Q: The target is the plasmid stabilization system protein ParE from Sphingobacteriaceae: MSLPILWTDEAKETFDNTLIQIEHKWGTSSAAKFVSQANRTLNTITLQPYLFKASYTSNVRQAFITKQTSMFYEVHSTYIAVLFFWDNRQEPIL

The starting nanobody, numbered sequentially, is: QVQLVESGGGLVQVGGSLRLSCVVSGSINFVMSMGWYRQAPGKRREMVADIISRSFTRYAGSVKGRFTISRDNAKKTSYLQMNNVKPEDTGVYYCRLELYDDYWGQGTQVTVSS

Backbone model:
């Protein structure tokens, strides 16, 4: 059985903010493409939860959605937590 | 697992209105986008409308200005308001949810009578 995917409130908020920014700059078609890429990444994670490396000191893993945007997540015994989305250009990554 | 339940289909007169609903159930706490597709006899299934995140919408050219998609995140429900319907709107309407997998409803028949 695959683990359920659960979103934190921060994940929902940062996802929405990312989409607003993409739509504003590049239009609704680009926002739709981002959603499709996020869904593909989530599908990959449900099949291979440990594919993306965790930080040496934490259980937080970074999945690249696009060159510009990452999704951070954790794998727990009974679920996968989507933690937040991050603009890779703003601050150093993990 | 995730299930989609459509409702609101039926017979409607040309120029009339109809509202379709799609409720998402299952072990999920967030839905990124929801959409409506339709298929007329002898035609390919086509996109009608989708709503991305909470507010960004896209429409097929043939329904712009007549149909409105909306969602209620608390109820995990999508609505398709069909106004000023035309005979070419006749078909089976499917709710689609794009998660880590594709989920489709069973479809609801809309028939526009002259």
């Amino acid at each position: 059985m695959s683990l359920p995917i659960l979103w934190t409130d921060e994940a929902k908020e940062t996802f929405d903010n990312t989409l607003i920014q993409i739509e504003h700059k590049w239009g609704t078609s680009s926002a739709a493409k981002f959603v499709s890429q996020a869904n593909r990444t989530l599908n990959t994670i449900t099949l291979q939860p440990y594919l993306f490396k965790a930080s040496y000191t934490s259980n937080v893993r970074q999945a690249f959605i696009t060159k510009q945007t990452s999704m951070f997540y954790e794998v727990h015994s009974t679920y996968i937590a989507v933690l937040f989305f991050w603009d890779n250009r703003q601050e150093p990554i993990l | 697992q995730v299930q989609l339940v459509e409702s609101g289909g039926g017979l409607v007169q040309v120029g009339g209105s109809l509202r379709l609903s799609c409720v998402v159930s299952g072990s999920i706490n967030f839905v990124m986008s929801m959409g409506w597709y339709r298929q007329a006899p002898g035609k390919r299934r086509e996109m009608v409308a989708d709503i991305i995140s909470r507010s960004f919408t896209r429409y097929a050219g043939s329904v712009k200005g007549r149909f409105t998609i909306s969602r209620d995140n608390a109820k995990k429900t999508s609505y398709l308001q069909m106004n000023n319907v035309k005979p070419e709107d006749t078909g089976v309407y499917y709710c689609r949810l794009e998660l880590y997998d594709d989920y489709w409803g069973q479809g609801t028949q809309v028939t526009v009578s002259s």

A: Every structure and binding outcome here is a computational prediction, not a measurement.

Q: What does M32L+F56V+R58Y do? In the binder's CDR1, M32 rests against target W7, F15, V35 and N39. In CDR2, F56 covers target L19, I20 and E23, and R58 meets T28.

A: Predicted affinity decreases sharply. No reliable pose emerges, so the contacts cannot show which mutation is responsible. The starting design remains the current lead.

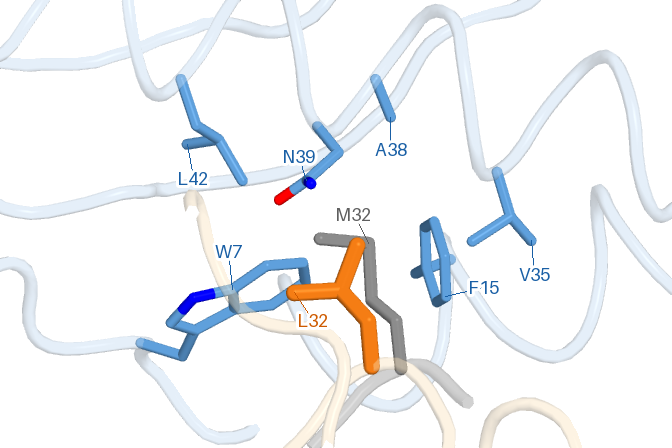
Binder M32L near target W7, F15, V35 and N39, with the old side chain gray, the new one orange and target residues blue. Throughout, dashed lines are the polar contacts of just the one model drawn; the text goes by what most predictions agree on, which may be fewer bonds.

Q: And F30Y+M32L+R54S? Besides M32, this changes F30, which lies against target W7, K12 and F15, and R54, which forms a salt bridge with target D16.

A: Predicted affinity decreases, again without a dependable pose, and the variant is dropped. Serine cannot supply the charge pairing with D16, a plausible cost, though the other mutations may contribute.

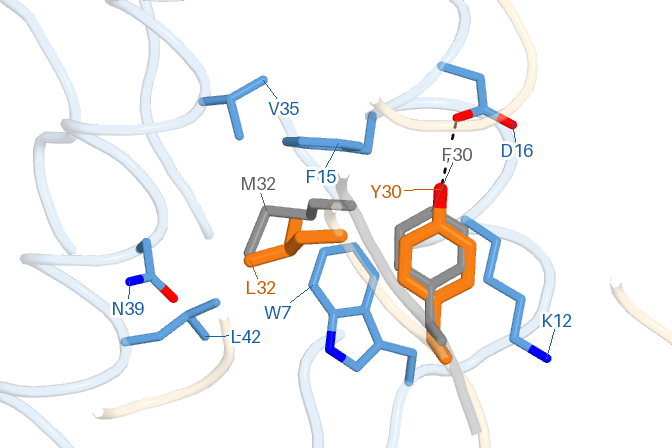
M32L and F30Y near target W7, K12, F15 and D16.

Q: In S53G+R58E+D101Q, S53 starts out hydrogen-bonded to target D16 and R58 against T28, while D101 in CDR3 has no lasting contact. What happens?

A: Predicted affinity increases, making this the current lead. G53 only grazes target L19, E58 brushes T28 and A32, and Q101 finds no stable partner. These contacts don't explain the gain.

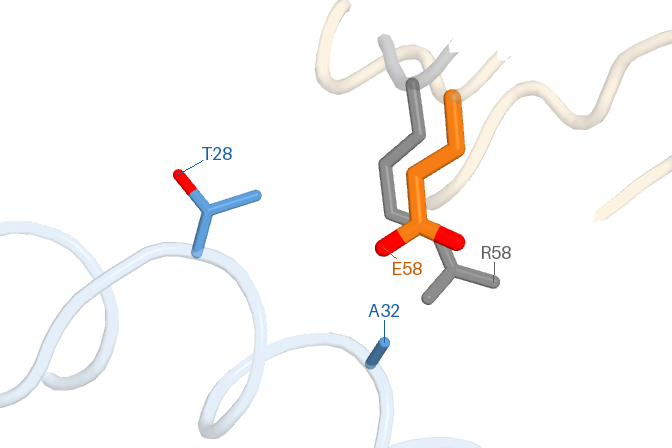
R58E beside target T28 and A32.

Q: How does F30W+M32I+Y100L fare? F30 and M32 share target W7 and F15, and Y100 in CDR3 spans target I5, L42, N43 and T46.

A: There is a large decrease in predicted affinity, and the binder has no convincing placement. Tryptophan adds bulk, isoleucine branches near the backbone and leucine has less reach than tyrosine; any could spoil the fit. None is kept.

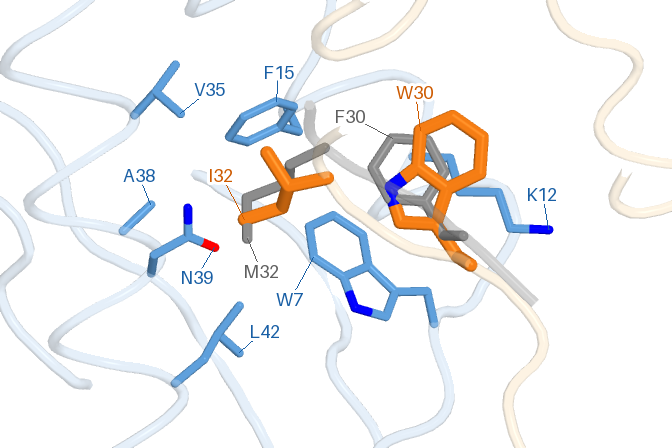
M32I and F30W near target W7, F15 and V35.

Q: What about N29D+F30Y+M32L? F30 and M32 still sit on target W7 and F15. N29 touches target L6 and W7, hydrogen-bonds to the W7 backbone, and uses its own backbone to bond with K12.

A: Predicted affinity is essentially unchanged, so the current lead stays. D29 keeps the W7 bond and forms a salt bridge with K12, Y30 adds a hydrogen bond to D16, and L32 trades V35 for L42. The new polar contacts may only offset what is given up.

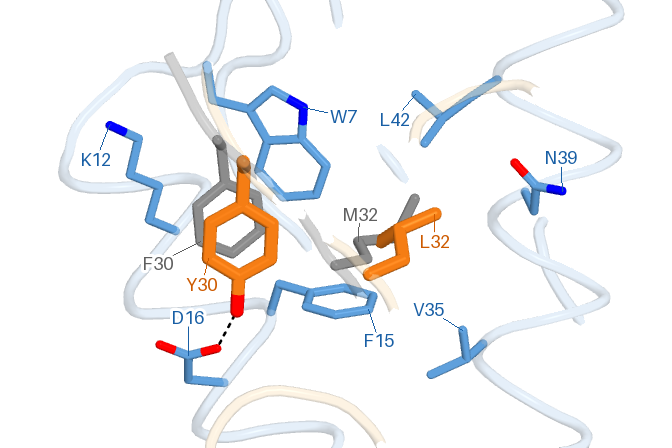
M32L and F30Y among target W7, F15, D16 and L42.

Q: What comes of N29D+F56V? N29 lies along target L6, W7 and K12, while F56 in the current lead only skims T28.

A: This pair increases predicted affinity and is carried forward. D29 retains L6 and the W7 backbone bond, with no salt bridge in this model. V56 settles against target E23, and binder R54 gains a backbone hydrogen bond to D16, although binder Y100 slips off I5 and L42. The smaller valine may let CDR2 sit better, but neither mutation is tested alone.

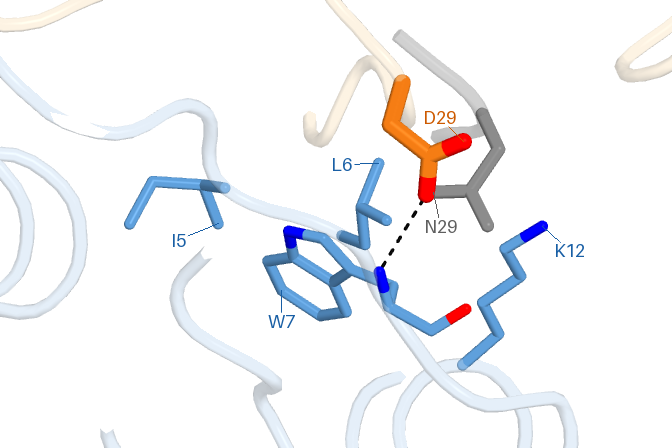
N29D beside target L6, W7 and K12.

Q: How about F30Y+M32L+I52L? F30 contacts target W7, K12 and F15; M32 contacts W7, F15, V35, A38 and N39; and I52 in CDR2 contacts L19 and A32.

A: Predicted affinity increases, and all three join the current lead. L52 now reaches A31 and V35 as well as L19 and A32. Y30 hydrogen-bonds to D16, and L32 leaves V35 and A38 for L42. Binder D29 also pairs with K12, and V56 meets I20.

Leucine branches farther from the backbone than isoleucine, which may suit this nonpolar helical patch. Since F30Y+M32L brought no gain alongside N29D earlier, I52L is an appealing explanation, but the background differs too.

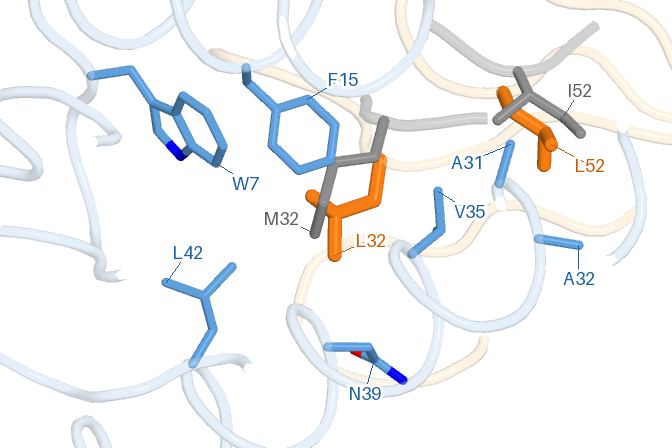
M32L and I52L near target F15, A31, A32, V35 and L42.

Q: What is the effect of G53S+Y100T? G53 lightly brushes target F15, D16 and L19. Y100 lies across I5, L42 and T46, with its backbone bonded to N43.

A: Predicted affinity decreases steeply, and the variant is set aside. S53 touches F15 and hydrogen-bonds to D16, but T100 reaches only N43. The D29 salt bridge and the contacts of Y30 with F15 and L32 with L42 also disappear. Losing the broad tyrosine ring probably costs more than serine adds.

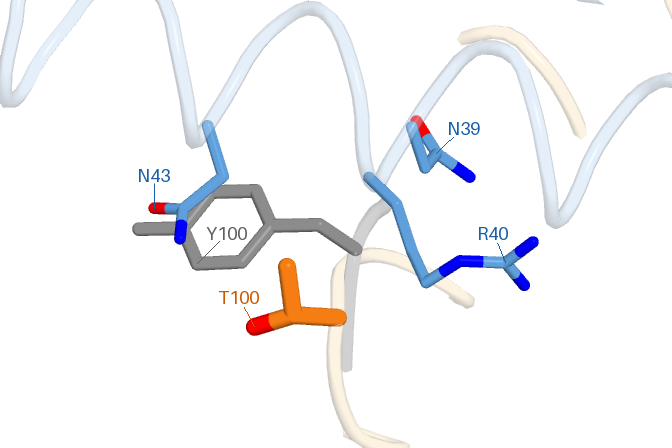
Y100T near target N39, R40 and N43, with the old binder laid onto the new pose.

Q: And Y30R+L32N+Y100L? Y30 and L32 cover target W7 and F15, Y30 bonds to D16, and L32 and Y100 share L42.

A: The result is a large decrease in predicted affinity, with no trustworthy pose, so the current lead stands. Charged and polar groups probably suit the target's aromatic patch poorly, and position 100 loses its ring at the same time.

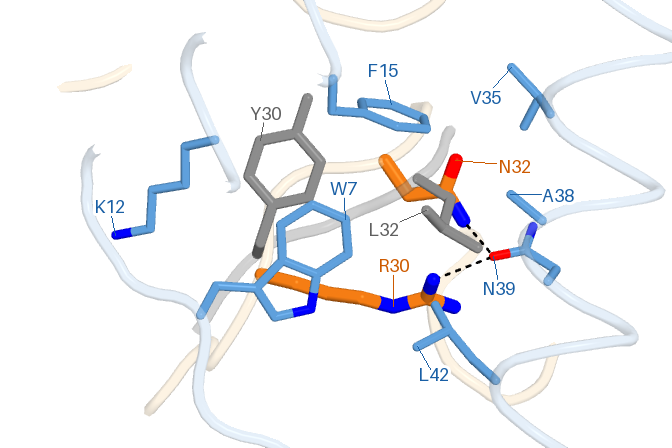
Y30R and L32N near target W7, K12, F15 and L42.

Q: What does G53R+S55R do? G53 grazes target F15, D16 and L19, and S55 grazes I20.

A: Predicted affinity decreases greatly, and neither is kept. The model settles on no clear arrangement. Although acidic D16 is nearby, arginines on both sides of binder R54 may crowd the loop and concentrate too much positive charge.

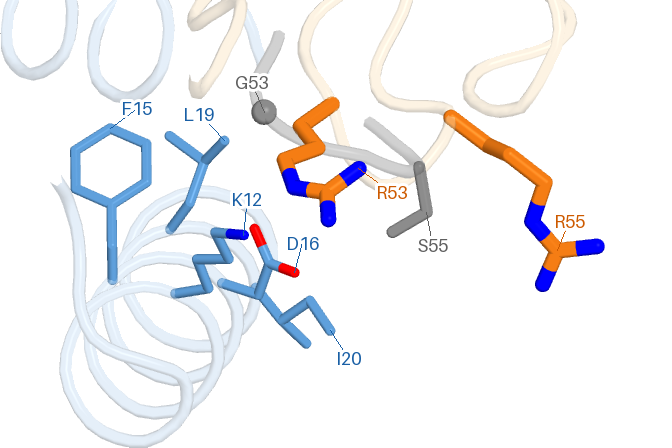
G53R and S55R near target D16, L19 and I20.

Q: How does L52R+G53D+L99I turn out? L52 sits on target L19, A31, A32 and V35, G53 is close to D16, and L99 in CDR3 just reaches N39 and L42.

A: With these, predicted affinity decreases sharply and the pose is uncertain, so they are discarded. R52 would bring charge into a nonpolar patch, and D53 could repel D16. The effect of L99I cannot be separated out.

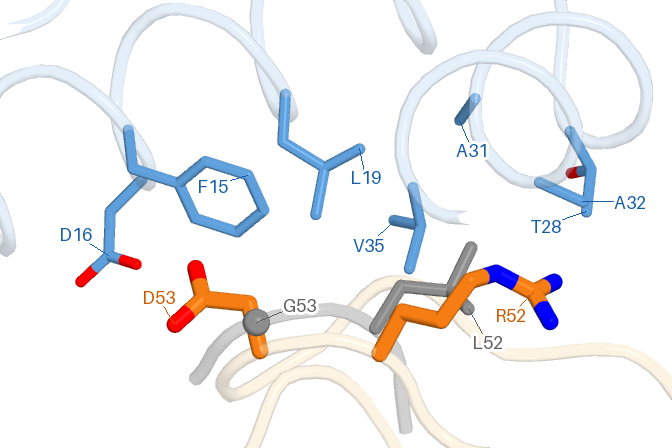
L52R and G53D near target D16, L19, A32 and V35.

Q: What about D29N+M34V+L99D? D29 touches target L6, bonds to the W7 backbone and pairs with K12. M34 has no consistent target contact, and L99 skims N39 and L42.

A: Predicted affinity holds about level, and the current lead is retained. N29 gives up the salt bridge but hydrogen-bonds to the backbones of both I5 and W7, which may compensate. V34 makes no lasting contact and D99 only brushes N39, suggesting that these positions have some latitude.

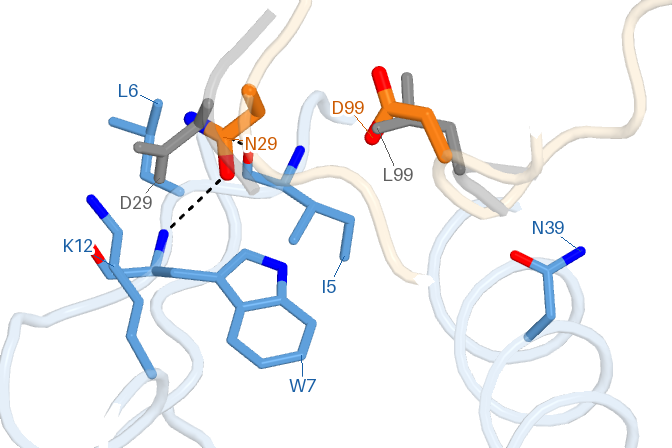
D29N and L99D near target I5, W7, K12 and N39.

Q: What happens with S33Y+L52V+S55L? S33 in CDR1 lightly touches target V35, L52 covers L19, A31, A32 and V35, and S55 brushes I20.

A: A large decrease in predicted affinity rules it out. Y33 finds no steady partner, and V52 keeps only L19 and V35. L55 gains L19 and E23, but the D29 salt bridge and R54's backbone bond to D16 are lost. Valine may be too short to fill the patch, though the other mutations could also shift the loops.

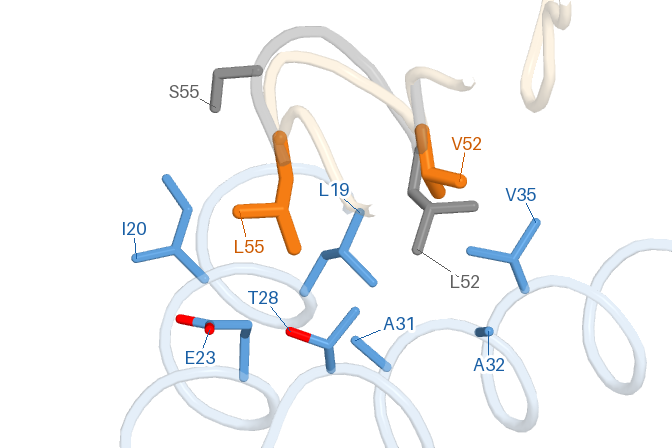
L52V and S55L near target L19, E23, A31, A32 and V35.

Q: And Y30F+S33T? Y30 lies against target W7, K12 and F15 and hydrogen-bonds to D16, while S33 grazes V35.

A: Predicted affinity decreases, so Y30 and S33 stay. F30 preserves the packing but has no hydroxyl for D16, and T33 still only grazes V35. Backbone bonds in CDR3 also rearrange. The missing hydroxyl is a likely cause, although S33T prevents a clean comparison.

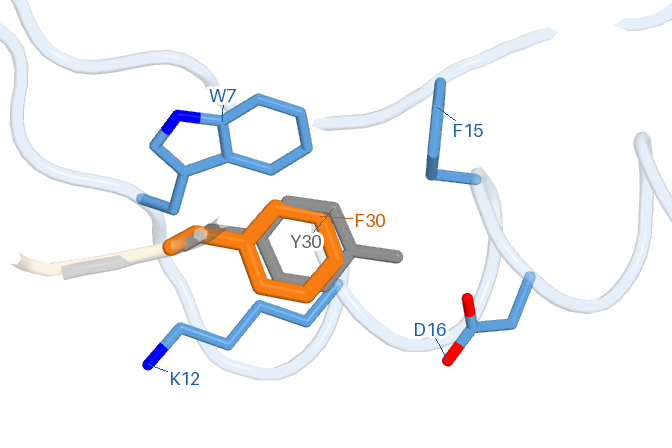
Y30F beside target W7, K12, F15 and D16.

Q: What does L52F+G53R+Y100N give? L52 occupies the target patch between L19 and V35, G53 skims F15, D16 and L19, and Y100 covers I5, L42 and T46.

A: It decreases predicted affinity heavily, leaves no credible pose and is not adopted. Added bulk may crowd CDR2, while asparagine offers little of tyrosine's nonpolar surface.

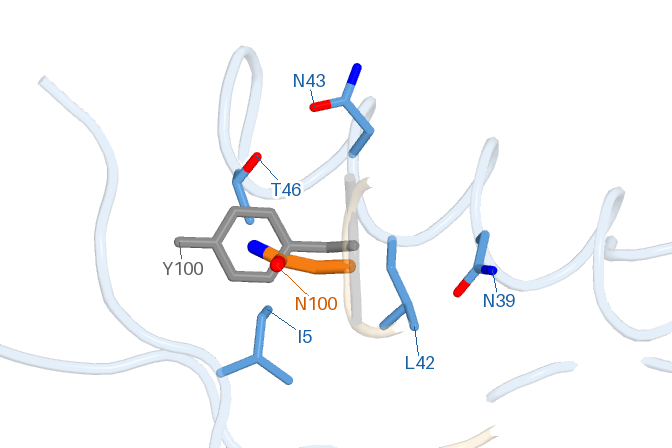
Y100N near target I5, L42, N43 and T46.

Q: How does S33I+L52Y do? S33 only just reaches target V35, which L52 contacts along with L19, A31 and A32.

A: Here predicted affinity decreases, and the current lead is unchanged. I33 makes fuller contact with V35, but Y52 retains only A32 and V35. The D29 salt bridge and Y100's backbone bond to N43 also go. A rigid ring may fit this patch less well than leucine.

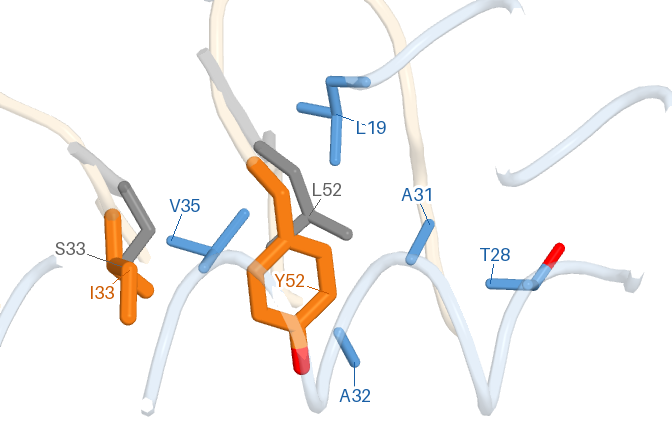
L52Y and S33I near target L19, A31, A32 and V35.

Q: What about D29P+S33G? D29 engages target L6, the W7 backbone and K12, and S33 brushes V35.

A: Predicted affinity decreases by a wide margin, and both are rejected. P29 touches only I5, G33 has no stable contact, and binder Y100 loses T46 and its bond to N43. Proline lacks a backbone NH and a polar side chain, so it probably cannot hold the target strand as aspartate and asparagine do.

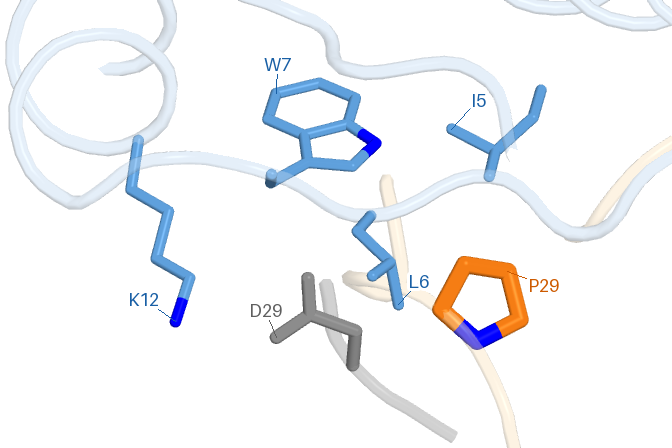
D29P beside target I5, L6, W7 and K12.

Q: Which design is best overall?

A: The current lead, with N29D+F30Y+M32L+I52L+S53G+F56V+R58E+D101Q. Its predicted affinity is far higher than the starting design's, and its interface is modelled with confidence. Its sequence is: QVQLVESGGGLVQVGGSLRLSCVVSGSIDYVLSMGWYRQAPGKRREMVADILGRSVTEYAGSVKGRFTISRDNAKKTSYLQMNNVKPEDTGVYYCRLELYQDYWGQGTQVTVSS

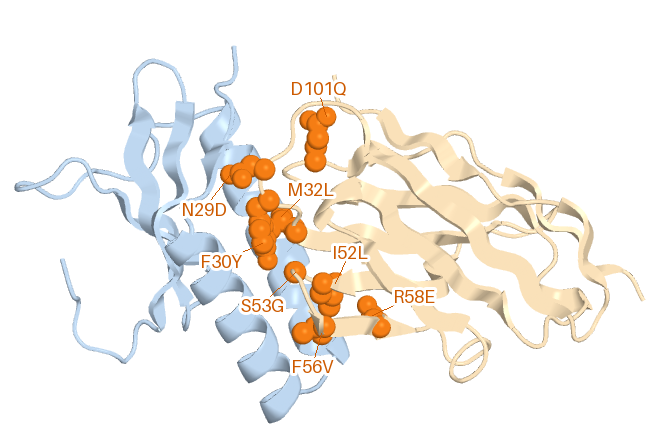
The whole final complex, with the target pale blue, the binder pale orange and side chains that differ from the start as orange spheres.

Q: What does this target want from a binder?

A: In CDR1, the predictions favor aspartate or asparagine at 29 to bond with the target's strand backbone, tyrosine at 30 to cover W7 and F15 while bonding to D16, and leucine at 32 to span W7, F15 and L42.

In CDR2, they favor leucine at 52 for the nonpolar patch of L19, A31, A32 and V35, glycine at 53, arginine at 54 to pair with D16, and a compact valine at 56 against L19, I20 and E23. In CDR3, they favor tyrosine at 100 across I5, L42 and T46, with binder E98 and the Q101 backbone bonding to target N39.

They disfavor variants with proline at 29, charged or strongly polar residues at 30, 32 or 52, a shorter or aromatic residue at 52, charge at 53, or a smaller residue at 100. Because mutations always come in groups here, each single-position preference remains an inference.